# Substitutions in a minibinder against Hyperthermus butylicus QueE

The starting design is an 84-residue helical minibinder that lays its first and third helices against 7-carboxy-7-deazaguanine synthase (QueE) from Hyperthermus butylicus.

Target sequence: MSRSARRKTSALNTVLRVVEVFASIQGEGPFTGTYSVFVRLAGCNLRCPFCDTRYAWSLEAGKPLGVEELVEEIARYEPSLVVITGGEPLLQRHPLNSLVEGLESLGLRVQLETNGILPAPARDEQLWRVYHVVSPKDVPVRVPGAKLHPSWVDYARATGRAWFKFLVANEQHVREVAEYVAKLGIPRSRVYIMPLTPEKLDMKELLELHSRIASLAVKWRLNFSPRLHLLVQLP

Starting binder: SPEDVIREIDETLAKVWELTAKAYEAARRGNLEEAARYLREALELMRKAAELARRIGHEELEREIREYIELIERLIEIIREQRE

Backbone model:
Amino acid sequence: MSRSARRKTSALNTVLRVVEVFASIQGEGPFTGTYSVFVRLAGCNLRCPFCDTRYAWSLEAGKPLGVEELVEEIARYEPSLVVITGGEPLLQRHPLNSLVEGLESLGLRVQLETNGILPAPARDEQLWRVYHVVSPKDVPVRVPGAKLHPSWVDYARATGRAWFKFLVANEQHVREVAEYVAKLGIPRSRVYIMPLTPEKLDMKELLELHSRIASLAVKWRLNFSPRLHLLVQLP
Amino acid sequence: SPEDVIREIDETLAKVWELTAKAYEAARRGNLEEAARYLREALELMRKAAELARRIGHEELEREIREYIELIERLIEIIREQRE
Repeated sequence: MSRSARRKTSALNTVLRVVEVFASIQGEGPFTGTYSVFVRLAGCNLRCPFCDTRYAWSLEAGKPLGVEELVEEIARYEPSLVVITGGEPLLQRHPLNSLVEGLESLGLRVQLETNGILPAPARDEQLWRVYHVVSPKDVPVRVPGAKLHPSWVDYARATGRAWFKFLVANEQHVREVAEYVAKLGIPRSRVYIMPLTPEKLDMKELLELHSRIASLAVKWRLNFSPRLHLLVQLP
Repeated sequence: SPEDVIREIDETLAKVWELTAKAYEAARRGNLEEAARYLREALELMRKAAELARRIGHEELEREIREYIELIERLIEIIREQRE
């Protein structure tokens, strides 16, 4: 083959703006407790008042990293799960699909965290085959512009690879979540409620809030998500 | 009333992100000109939302919308880099 026939790779296909890559425990949702590598992508289409990763809001918070190099870096951690989070990862959808392809070619399991404003994966996207934890921000505490795209419910039914996670502080919030998921036709088995933690909560208060929300999950027959990484003081 | 304006801003933001989704779909099909047109429409709506926030004196919301304007401008640039 001629050296001049070498193909150029598009920057859109091969570069992600990445805030951080680190190993930790998945502390939330259906994969709680799993040894994971977290890939935090820059940029977000919301400004949630309760966001605990505000440093990822700007696209400028991320460094441009090549997808192939990123796949190699992730693989060196030998993760049981790769968690793609952010900001909002679907803002970088095209190179994100390339990352997923690379990770899946190595047999790595992938989970995406999204606010669900941008649509669920299409059947011909690499993202179709990964797991998704969708955190709608229009209930119980409504964030401006936070409308869940209806395709996420259809995707969850078609694939069984999406769950819906809601931050709640009290029983009124749980009631609002229950009404919301019932209206959308989201089955209870796909719904997690998780403690809405204020910034200045000591460990005792954090444990009490977890206990209260877990009791409500049982009462309302919903799944409970801890914020385990906060309880065990991991990133 | 300020509450009516905030509701209008909220509806406008939802439309902006729907247009952003349409831009991605167009780009995925190879229609980069169409993708750019959707993003420019989203940018115009976002500028209108910023003006609405300014008119009611909602400084924090206006600041947030200006950050979203920057985000959309960067998405347009990323698509242009694809075409180079």

All structures and outcomes here are computed, and none has been checked by experiment. Residues belong to the binder unless marked as the target's.

Along helix 1, D10 pairs with target R142, W17 lies against target N45 and I117, and A21 meets target P119. Further on, Y24 rests on target R93, and R28 forms a salt bridge with target D124. Helix 3 gathers E64, E67 and Y68 around target R47, sets L71 against target L59 and L91, and brings R74 near target R17 and E60.

## A21V/Y24L

With A21V/Y24L, computed binding falls far below that of the starting design. V21 keeps the contact with target P119 and adds target L118. L24 gives up target R93 and only grazes target L90 and L91, while R28 comes away from target E125. A branched valine may be too bulky where alanine sits close, but the two effects cannot be separated.

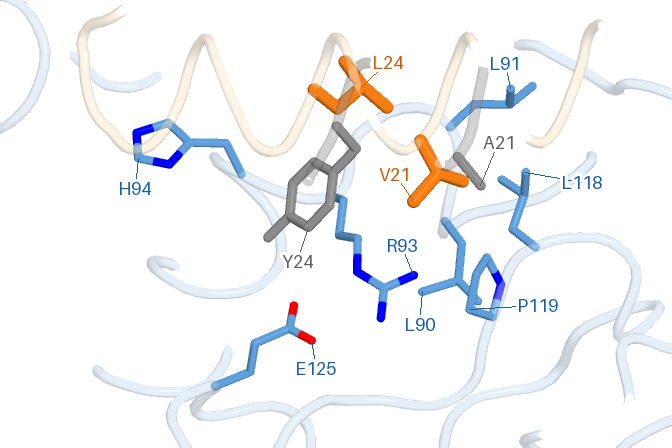
Y24L and A21V near target R93, L118 and P119, with old side chains in gray, new ones in orange and target residues in blue. In every panel, a dashed line is a polar contact in that particular model; the description keeps to bonds found in a majority of the models.

## W17F/Y24L

W17F/Y24L is also far inferior to the start by the score. F17 retains target N45 and I117 and adds target L46 and G145, and L24 settles on target L91 and L118. On helix 3, however, E67 loses its packing against target R47, and Q82 leaves target L12. The smaller ring may seat the binder differently, though it is not tested alone.

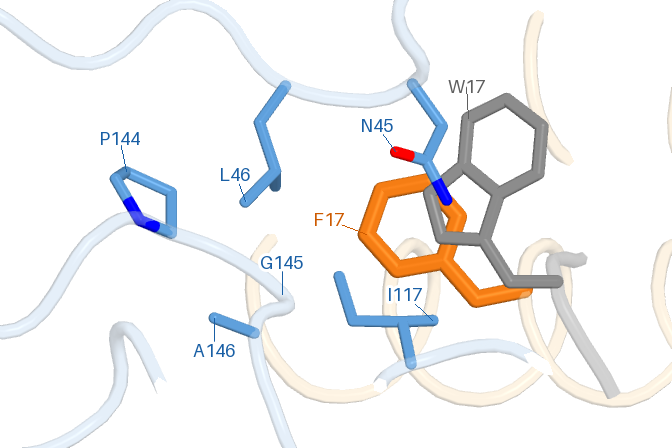
W17F among target N45, L46, I117 and G145.

## T20L/Y24L

T20L/Y24L raises computed binding and becomes the running best. T20 hardly reaches target L118, whereas both new leucines lie against it, with position 24 leaving target R93. Covering this nonpolar side chain plausibly supplies the gain. Since Y24L is common to all three candidates so far, their differences point to its partner substitutions.

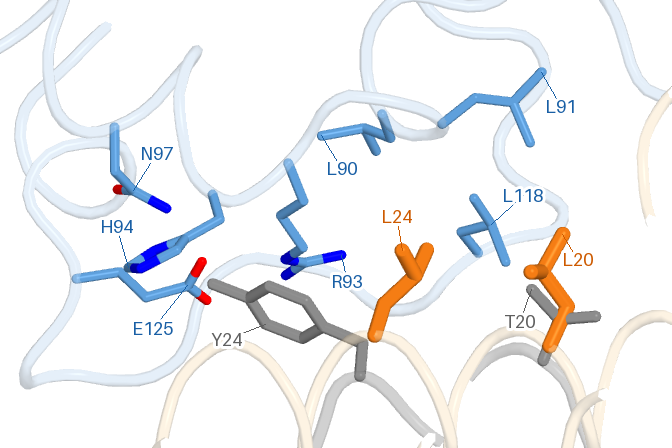
T20L and Y24L beside target L91, R93 and L118.

## L13M/L20T

Computed binding slips slightly with L13M/L20T, so the running best stands. L13 fits against target P144 and G145, but methionine merely brushes the glycine. Restoring T20 removes that position's contact with target L118, although L24 picks up target L91. Either loss could account for the small decline.

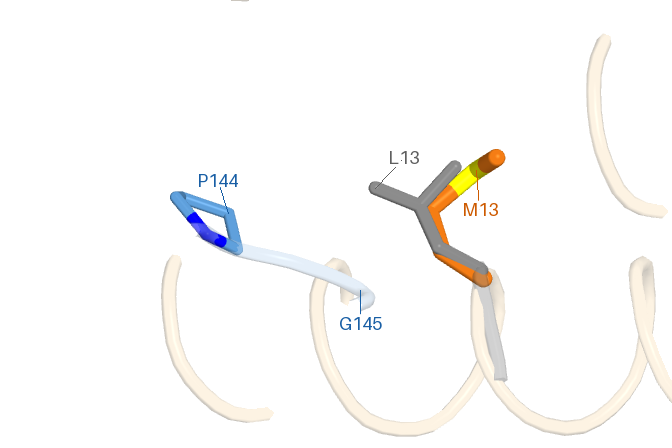
L13M next to target P144 and G145.

## L20T/L71F

L20T/L71F sends computed binding sharply down. F71 meets the same target residues as leucine, L59 and L91, while T20 only skims target L118. Elsewhere, Y68 moves its hydrogen bond from the backbone of target R47 to that of target N45, and L13 loses target P144. These distant changes suggest that the rigid ring shifts the whole binder.

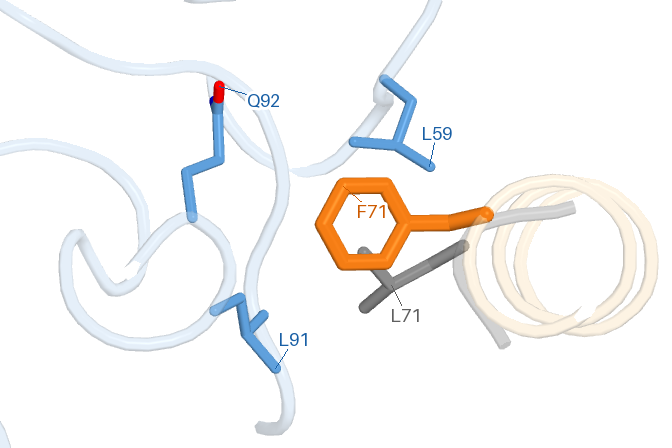
L71F near target L59 and L91, with the old binder laid onto the new pose.

## L20T/R74E

L20T/R74E is slightly superior by the score and takes over as the running best, which now carries Y24L/R74E. T20 gives up packing against target L118, and L24 gains target L91. Position 74 faces mixed charges: arginine pairs with target E60 but sits near the positive target R17. Glutamate keeps the contact with target L59 and relieves that repulsion, at the price of lying beside the negative target E60. Such a trade would fit a small net effect.

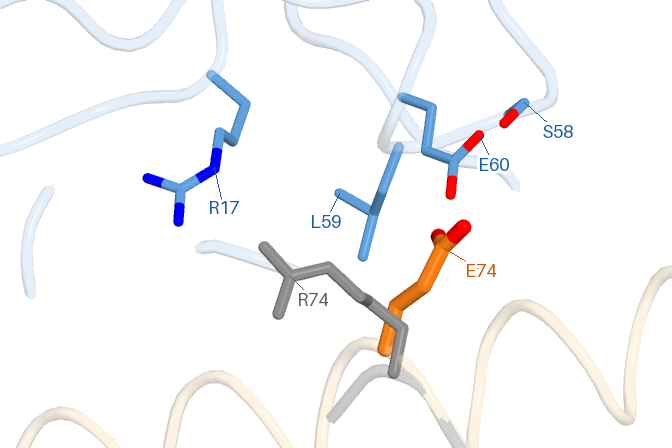
R74E alongside target R17, L59 and E60.

## E74R/I78M

E74R/I78M leaves computed binding essentially level and is not kept. R74 recovers both its salt bridge to target E60 and its awkward proximity to target R17. M78, like isoleucine, stays at the fringe of target R17 and L59. Any preference for glutamate at 74 therefore looks mild.

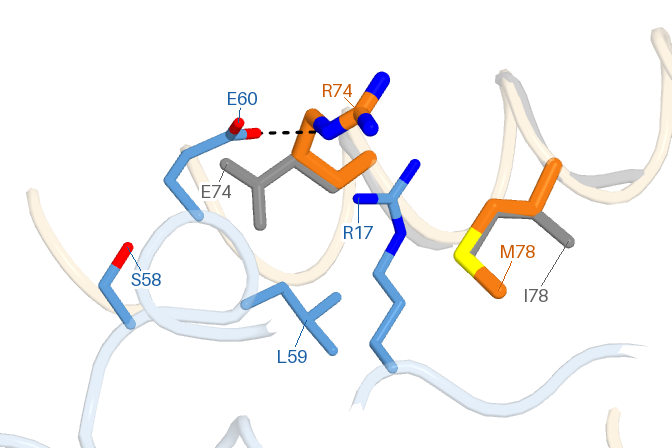
E74R and I78M facing target R17, L59 and E60.

## Y68W/E74R

The Y68W/E74R candidate is inferior to the running best by the score. Tryptophan still covers target N45, L46 and R47, but its backbone hydrogen bond goes to target C44 instead of R47. Packing is lost between E67 and target R47, L61 and target P144, and L24 and target L91. R74 returns near target R17, this time without bridging to target E60. The larger ring probably disturbs the fit, though arginine may share the cost.

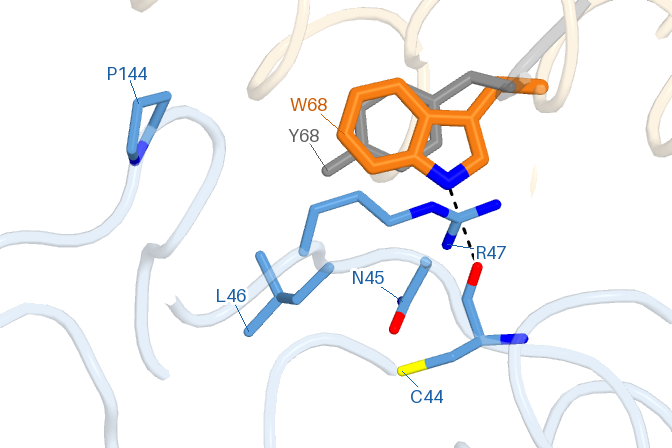
Y68W against target C44, N45, L46 and R47.

## L71M/E74R

L71M/E74R lowers computed binding a little. Methionine keeps target L91 but exchanges target L59 for C44 and N45, and R74 again pairs with target E60 close to target R17. A flexible chain at 71 seems easier to accommodate than phenylalanine, although the backgrounds differ.

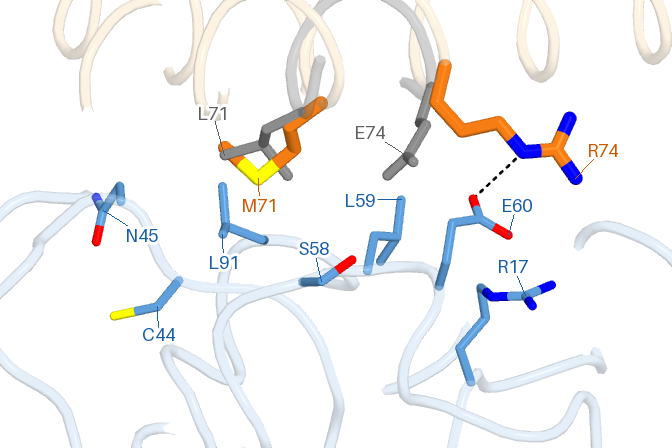
L71M and E74R with target R17, C44, N45, L59, E60 and L91.

## A27E

A27E alone nudges computed binding up and joins Y24L/R74E in the running best. Alanine has no stable partner, whereas glutamate is long enough to lie against target H94. Q82 also gains a contact with target N13. The benefit may come from extending the interface onto these polar residues.

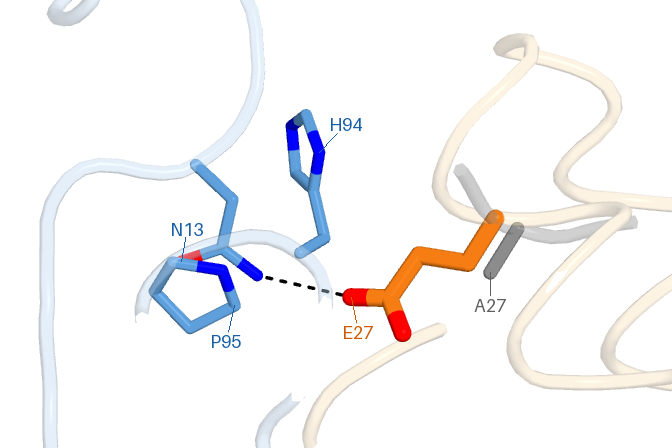
A27E near target N13, H94 and P95.

## R28K

Computed binding goes down with R28K, although the charge is unchanged. In the running best, arginine bridges to both target D124 and E125; lysine still touches E125 there but pairs only with target D124. Arginine's broad guanidinium group is probably better at spanning both acids.

Other contacts rearrange too. L24 loses target L118, Q82 loses target N13, and I78 gains target L59. A salt bridge to target R17, which E74 makes in the running best, passes to E81.

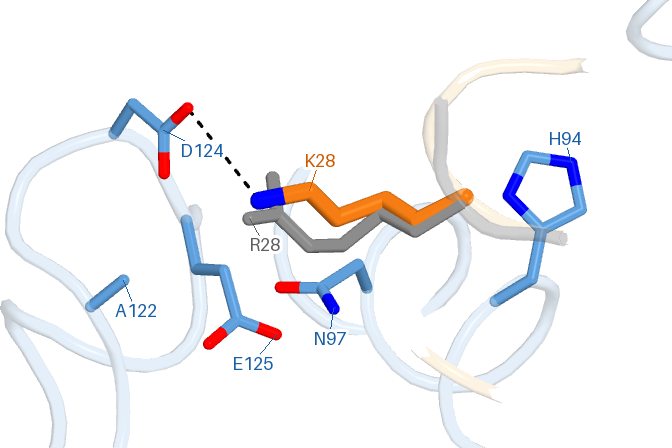
R28K beside target D124 and E125.

## A21S/E27A/E74R

By the score, A21S/E27A/E74R is inferior to the running best. Serine meets target P119 just as alanine does, so the contacts show no penalty there. A27 abandons target H94, and R74 swaps the salt bridge with target R17 for one with target E60. The reversions may explain the decline, leaving serine's share unknown.

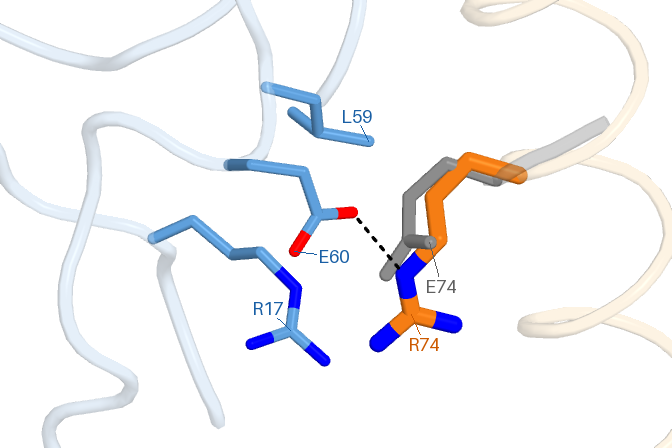
E74R near target R17, L59 and E60.

## E27A/E74R/L75F

E27A/E74R/L75F also reduces computed binding. The same reversions remove the contact with target H94 and switch the salt bridge. Position 75 moves from target L59 to target L91, which L24 loses, and Q82 leaves target N13. The ring may compete with L24 for space, but its effect is not isolated.

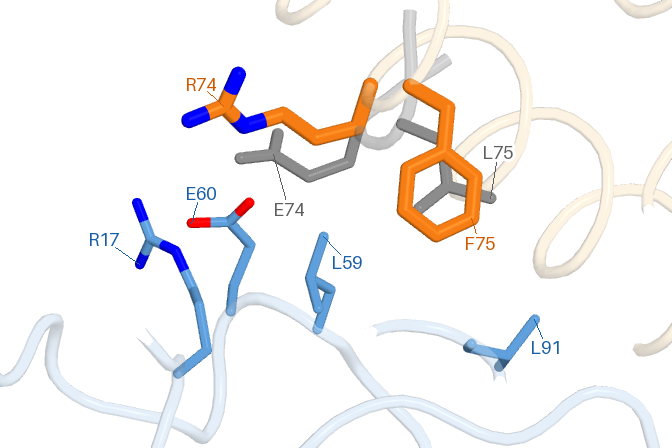
E74R and L75F with target R17, L59, E60 and L91.

## E27A/E74R/Q82L

Computed binding drops steeply with E27A/E74R/Q82L. Positions 27 and 74 behave as in the previous two candidates. Q82 hydrogen-bonds to target N13, which a leucine side chain cannot do, and L82 rests on target L12 instead. The deeper fall with the same reversions suggests that the polar amide matters.

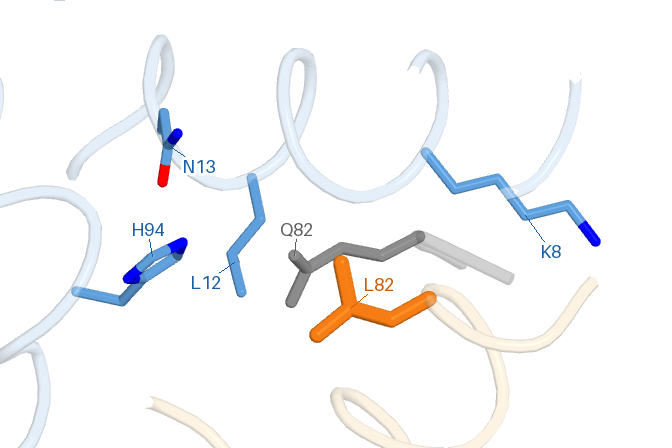
Q82L close to target L12 and N13.

## The resulting design

The best design overall carries Y24L/A27E/R74E. It is far superior to the start by the score, and its interface is predicted with confidence.

Final binder: SPEDVIREIDETLAKVWELTAKALEAERRGNLEEAARYLREALELMRKAAELARRIGHEELEREIREYIELIEELIEIIREQRE

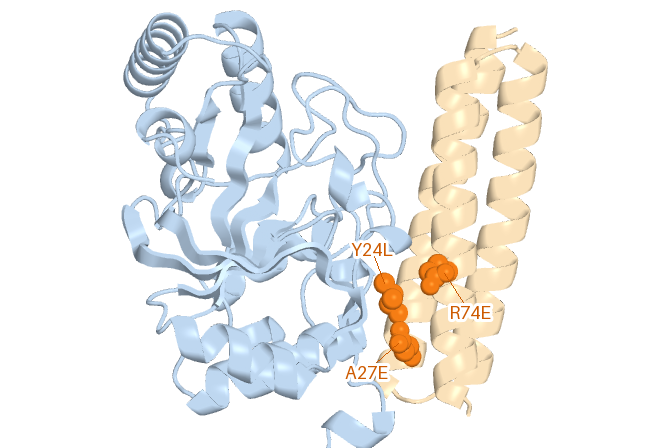
The whole final complex, with the target in pale blue, the binder in pale orange and the Y24L/A27E/R74E side chains as orange spheres.

## What this target wants from a binder

On helix 1, the predictions favor a nonpolar stripe: L13 on target P144 and G145, W17 on target N45 and I117, a small A21 on target P119, and L24 on target L91 and L118. Position 20 can remain threonine. Charged residues flank the stripe, with D10 at target R142, E27 at target H94, and R28 spanning target D124 and E125.

On helix 3, they favor E64, E67 and Y68 around target R47, leucines at 71 and 75 on target L59, and a hydrogen-bonding Q82 at target N13. Glutamate at 74 has at most a slight edge, probably because its target neighbors carry opposite charges.

The predictions argue against lysine at 28. Less certainly, since these came with other substitutions, they also disfavor valine at 21, phenylalanine at 17 or 71, tryptophan at 68 and leucine at 82.